Substitutions in a minibinder against phospholipase D

The target is phospholipase D from a Betaproteobacteria bacterium.

Target sequence: MFCRGDGAKAVKSFAPLLLALVLSHAAAAEDPAVHRYAASGSIEIAFTPGERIDRLIIAAIDGARSEVLVQAYSFTDHAIARSLVRARHRGVTVRVVADKEQARTLPQNVLPELMAGAVDVWLDGNFQAAHNKVIVIDADSPHATTITGSYNFTVAAQRGNAENIIMLRDNAPVARAYRDNWERLRAGAVVWSAEAIR

Starting binder sequence: SVIEYIKENFDTDPSNIDIIKNQGYYKNVIIDGKAYYWDEDEEELVEIPLPKSITELILEQAKELGYPKSEEDGIKIYDNKEQ

Computed backbone of the complex, before any changes:
């Protein structure tokens, strides 16, 4: 029963049209192609050659308190790997999704070292390349940090390439969005094993 | 150099040493079944605490992938020089 005016019945032929328009707007407003957030927290950037992106990454991981999530393409930098193992030994949850083909073709990759250090590792072979270079730290904290850019976790990125990172500090909504994408890709990945990389 | 470091700090027959590189960068050094990486800042080898079976897997994979092999001072070097 209408609380207000039976004019709603008189507009019944418009109500389906208005509802369709509202549904169309709601559908367009939920386009998953854009994740928009207010600028918040602070931003650090760094470039190679010349700047120590490896040290910035290690310092961020050493500051982690609850969780570190990594998406990696090539991962051969053992100093970065050791920082992940240190975090795990502090009781931080450490979880890595890495590109399967890179793990198969670079035997010097760090994934075995991570596994031996009790870090959880998955291999993503579902794409031509699992090409992200992302670190998410403490996403449920107000001090959540996201690191992204071109920098593979390799000595070559630090010493041989032109690379960039951006580090978004204290922006939990952005960090949670990156964590959601991390989990989406992890869900389709397989747990690391010596058999999986043969 | 890593090879000079090895000669100064390890008393091991060079035939028991394998180096694995990628595009000229030192990645792993295997000495008597133990794995190490080269720390560019400290200019030293740092042990990677791996089970022996995993250390053997690393070397086996470099050989199966056909990494070009060379020797320097009796030490075997496997270097993936591909881009």

All structures and binding outcomes here are computed predictions, and none has been measured.

Problem 1. I'm tempted to drop the candidate with D to E at binder position 41 and L to I at position 65. Would I miss a better binder?

Solution. No, drop it; predicted binding declines. In the starting binder, loop residue D41 forms salt bridges with target R52, R55 and R159, while L65 in helix 2 rests against target T105 and P107. The candidate cannot be placed reliably on the target, so contacts cannot show which substitution is responsible. The start remains the parent sequence, the best design so far.

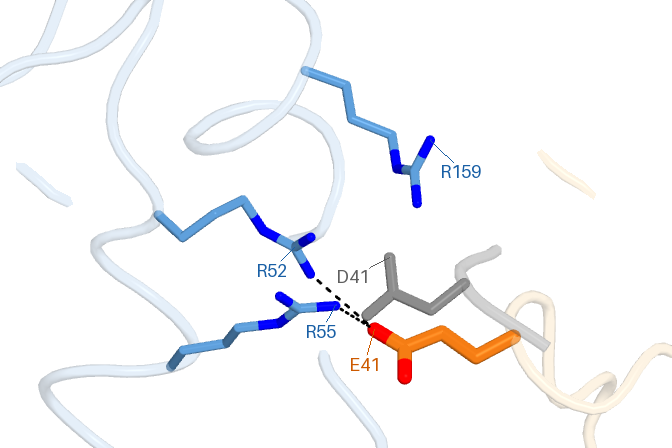
D to E at position 41 beside target R52, R55 and R159, with the old side chain gray, the new one orange and target residues blue. These views use one predicted model apiece and draw its polar contacts as dashes; the discussion ignores those that don't recur across predictions.

Problem 2. Is N to Q at position 28, with Q to K at position 61, an improvement or a regression over the parent sequence?

Solution. A predicted improvement, and both substitutions carry forward. In strand 2, binder Q28 trades the asparagine's hydrogen bond to target H78 for one to the backbone of target Q108. In helix 2, binder K61 keeps the contact with target P107 and adds target I197 and R198. Lysine's reach may outweigh the nearby like charge of target R104, though neither substitution is tested alone.

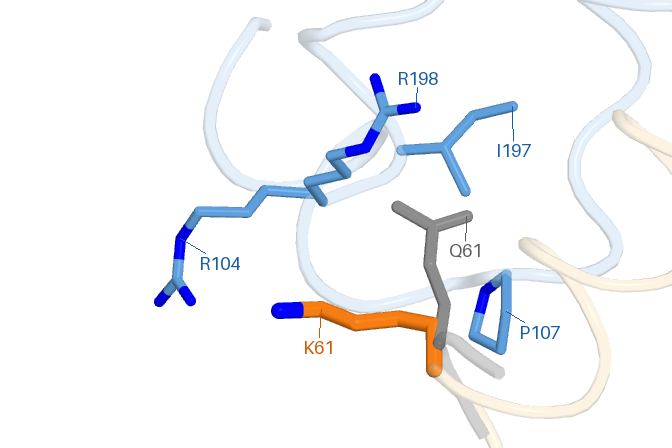
Q to K at position 61, with target R104, P107, I197 and R198.

Problem 3. State how I to T at position 48 alters the interaction with the target.

Solution. The modelled interaction is diminished. Binder I48, in a loop, lies against target H78 and E113, whereas threonine touches only E113. Binder I58 also loses target I197. The smaller, more polar side chain probably covers the histidine ring less well.

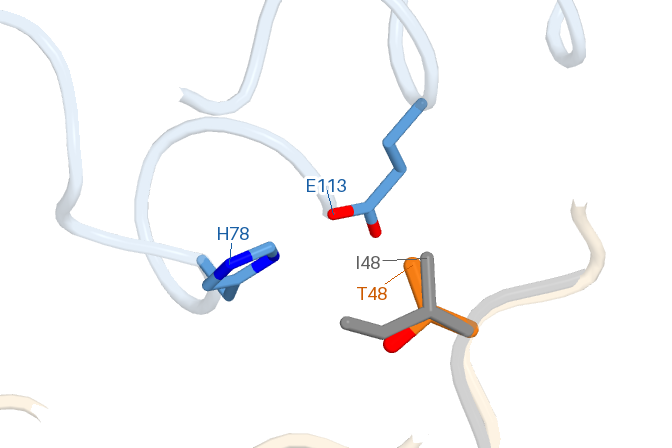
I to T at position 48, with target H78 and E113.

Problem 4. Is N to D at position 22, with Q to T at position 23, neutral for binding?

Solution. No, it is predicted to be beneficial, and both join the parent sequence. Binder N22 in strand 1 only grazes target T76 and Q108, but aspartate hydrogen-bonds to Q108. In the adjoining loop, binder T23 settles against target A156, which glutamine hardly touches. Together these gains seem to outweigh a lost hydrogen bond from binder Y25 to the backbone of target G160.

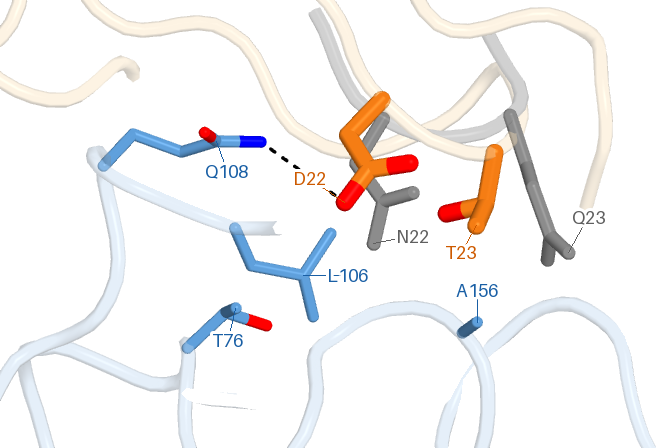
N to D at position 22 and Q to T at position 23, with target T76, L106, Q108 and A156.

Problem 5. Would dropping the candidate with Y to L at position 25 and L to E at position 65 mean missing a better binder?

Solution. No, drop it; predicted binding falls sharply. Binder Y25 in strand 2 spans target V155, R159 and G160, while leucine meets only target A156. Binder E65 loses the packing on target P107 and just brushes target T105. Removing a broad ring and putting charge beside proline could each be costly.

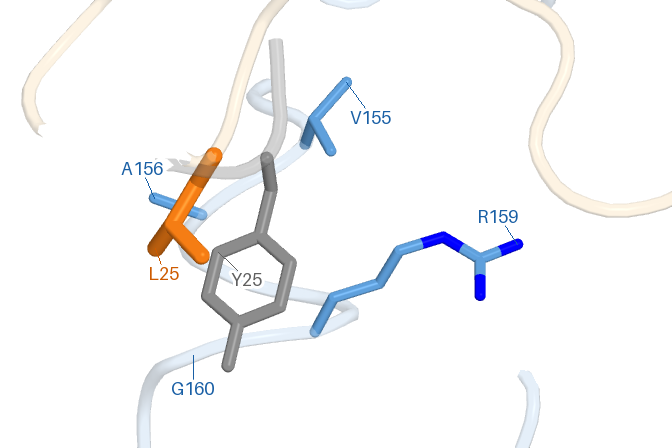
Y to L at position 25, with target V155, A156, R159 and G160.

Problem 6. Is T to F at position 23, with I to Y at position 58, an improvement or a regression?

Solution. A large predicted regression. Binder F23 loses the contact with target A156. In helix 2, binder Y58 retains target P107, P112 and I197 and adds hydrogen bonds to target N109 and the A103 backbone. However, binder I54 loses target I197, and binder K61 exchanges its contacts with target P107 and R198 for others. The bulky tyrosine may unsettle its neighbours, but its effect cannot be separated from that of phenylalanine.

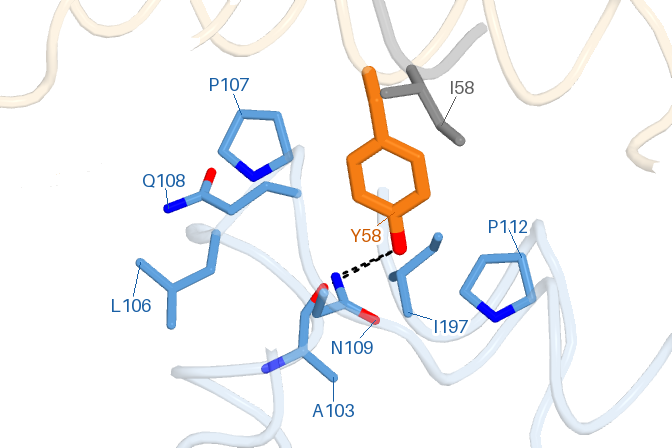
I to Y at position 58, with target residues including A103, P107, N109, P112 and I197.

Problem 7. State how Y to Q at position 37, with K to I at position 61, alters the interaction.

Solution. The computed interaction is greatly diminished. In the parent sequence, Y37 in strand 3 lies against target H78 and R82 and hydrogen-bonds to the latter, while binder K61 bonds to the backbone of target R198. Glutamine lacks the ring and isoleucine lacks the amino group, but with no dependable model of this complex, these explanations are tentative.

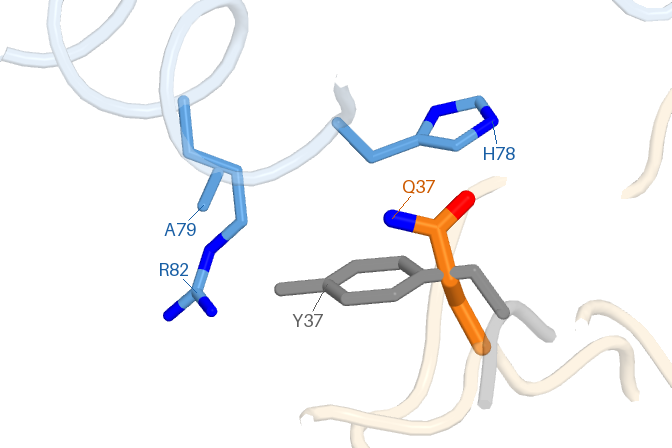
Y to Q at position 37, overlaid on the parent's pose, with target H78, A79 and R82.

Problem 8. Is V to Q at position 46, with L to I at position 57, a neutral change?

Solution. No, it is predicted to be detrimental. Binder position 46 in strand 4 only skims target R82 with either side chain. Binder position 57 in helix 2 switches from target R198 to I197. These modest shifts do not clearly explain the decline.

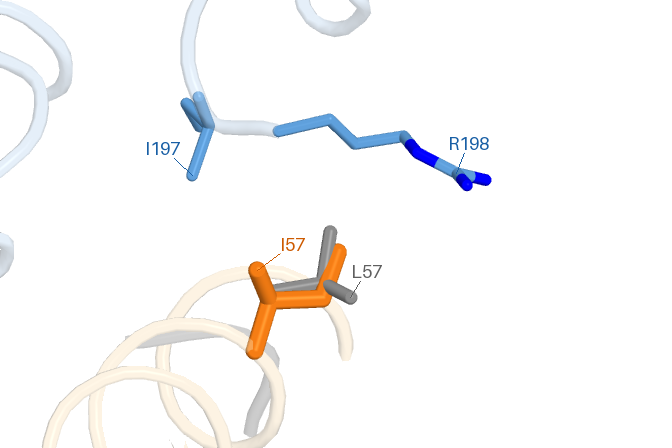
L to I at position 57, with target I197 and R198.

Problem 9. I'm tempted to discard E to N at position 40 with L to S at position 57. Would I lose a better binder?

Solution. No, expected binding drops steeply. Binder loop position 40 touches target R159 either way, although asparagine removes a negative charge beside that arginine. Binder S57 loses leucine's contact with target R198, and binder I54 loses target I197. Poorer charge pairing and looser helix packing may both contribute.

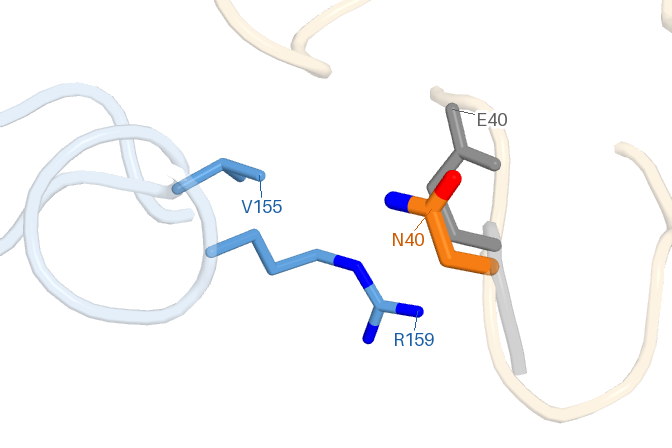
E to N at position 40, with target V155 and R159.

Problem 10. Does I to D at position 54, with K to S at position 61, improve on the parent sequence or fall behind it?

Solution. It falls far behind in predicted binding. Binder I54 in helix 2 sits against target P112 and I197, nonpolar partners that aspartate fails to hold. Binder S61 keeps target P107 but reaches neither I197 nor R198. Binder L57 and I58 lose contacts too, suggesting a loosening along the helix.

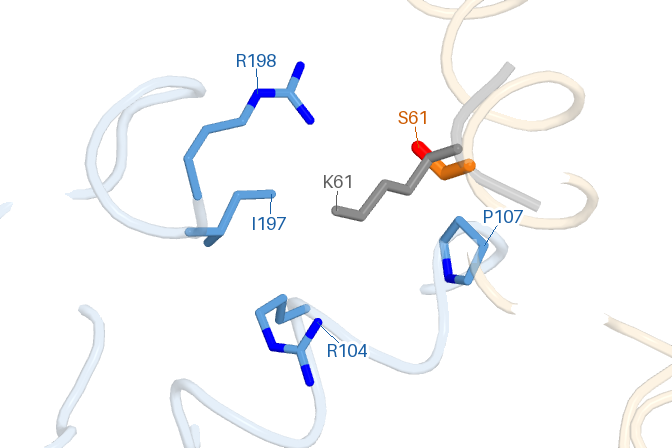
K to S at position 61, with target R104, P107, I197 and R198.

Problem 11. State how K to S at position 27 alters the interaction.

Solution. The predicted interaction is enhanced, and S27 enters the parent sequence. The parent's K27 in strand 2 has no lasting target contact. Serine hydrogen-bonds to target H78 through both backbone and side chain, and also to the backbone of target Q108. Binder D22 gains a hydrogen bond to target T76, although binder D41 loses its salt bridge to target R159. A small hydroxyl side chain apparently fits where lysine does not.

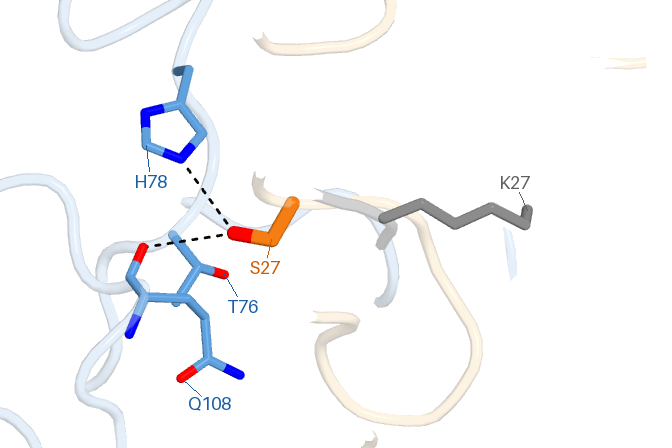
K to S at position 27, with target T76, H78 and Q108.

Problem 12. Is K to Q at position 69 neutral as far as binding goes?

Solution. Yes, it is predicted to be about neutral, and the parent sequence stays. This strand 5 position makes no persistent target contact with either residue. Elsewhere, target Q108 gains a hydrogen bond with binder D22 and loses one with the backbone of binder K21.

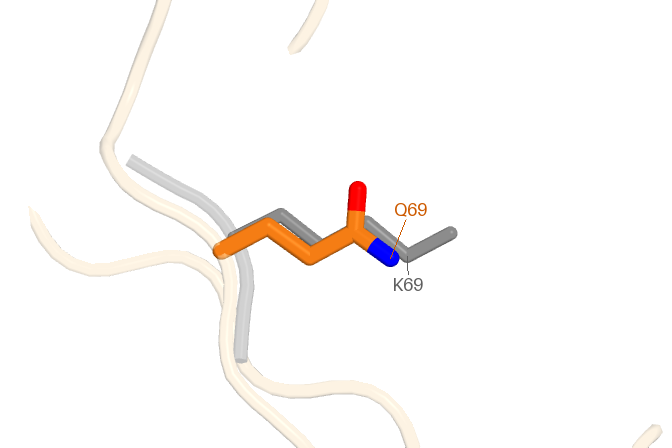
K to Q at position 69, with no target residue near enough to draw.

Problem 13. If I drop K to R at position 21 with D to E at position 22, do I miss a better binder?

Solution. No, drop it; computed binding declines. In strand 1, binder R21 loses the backbone hydrogen bond to target Q108. Binder E22 keeps its bond to target T76 but no longer touches target Q108, and binder S27 loses its hydrogen bonds. Both charges are preserved, so the longer side chains may be disturbing a close fit.

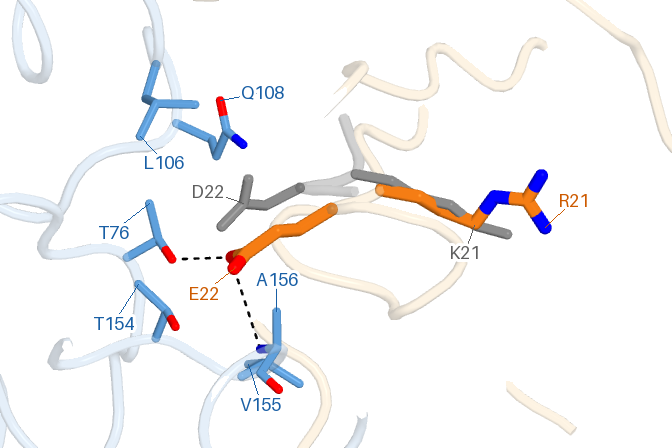
K to R at position 21 and D to E at position 22, with target residues including T76 and Q108.

Problem 14. Is D to A at position 22, with Y to F at position 37, an improvement or a regression?

Solution. A predicted regression. Binder A22 touches target Q108 but gives up the hydrogen bond to target T76. Binder F37 keeps target H78 and R82 but loses A79. Despite some gains elsewhere, binder K21 and S27 each lose a backbone hydrogen bond. Either missing polar group could matter.

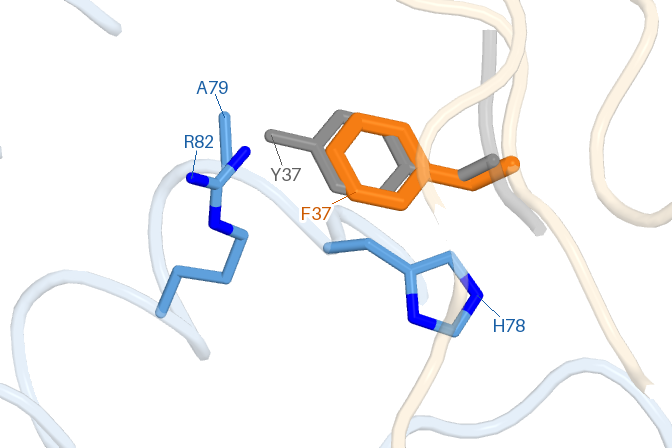
Y to F at position 37, with target H78, A79 and R82.

Problem 15. State how S to T at position 27, with N to T at position 80, alters the interaction.

Solution. The modelled interaction is diminished. Binder T27 makes only glancing contacts in place of serine's hydrogen bonds to target H78 and Q108. Binder loop position 80, scarcely engaged before, now meets target P107 and hydrogen-bonds to target Q108. The extra methyl at position 27 may crowd a tight site and outweigh that gain, although the substitution is not tested alone.

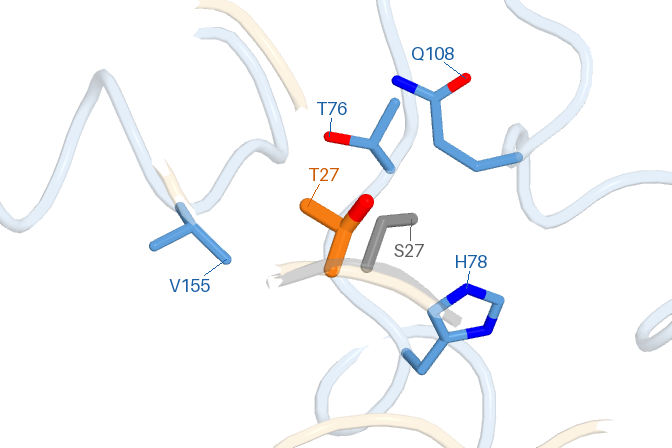
S to T at position 27, with target T76, H78, Q108 and V155.

The best design is candidate 11, which is predicted to bind far better than the start and has a confidently modelled interface. It carries N to D at position 22, Q to T at 23, K to S at 27, N to Q at 28 and Q to K at 61.

Final binder sequence: SVIEYIKENFDTDPSNIDIIKDTGYYSQVIIDGKAYYWDEDEEELVEIPLPKSITELILEKAKELGYPKSEEDGIKIYDNKEQ

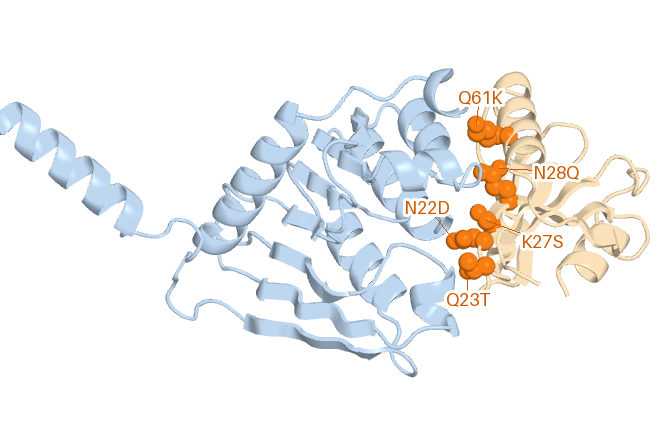
The final complex, with the target pale blue, the binder pale orange and side chains that differ from the start as orange spheres.

Against target T76, H78 and Q108, the predictions favor compact hydrogen-bonding side chains, namely binder D22 and S27, supported by Q28. Only serine's benefit is shown in isolation. They favor keeping the tyrosines at binder position 25, against target V155, A156 and R159, and at position 37, against target H78, A79 and R82. Acidic binder E40 and D41 face the target's arginines, while binder I48 covers target H78.

Along helix 2, the predictions favor nonpolar binder I54, L57, I58 and L65, with the long K61, against target T105, P107, I197 and R198. They disfavor candidates that put short polar or acidic residues on this face, add aromatic bulk at positions 23 and 58 together, or enlarge the side chains at 21, 22 or 27, though these warnings rest on paired substitutions.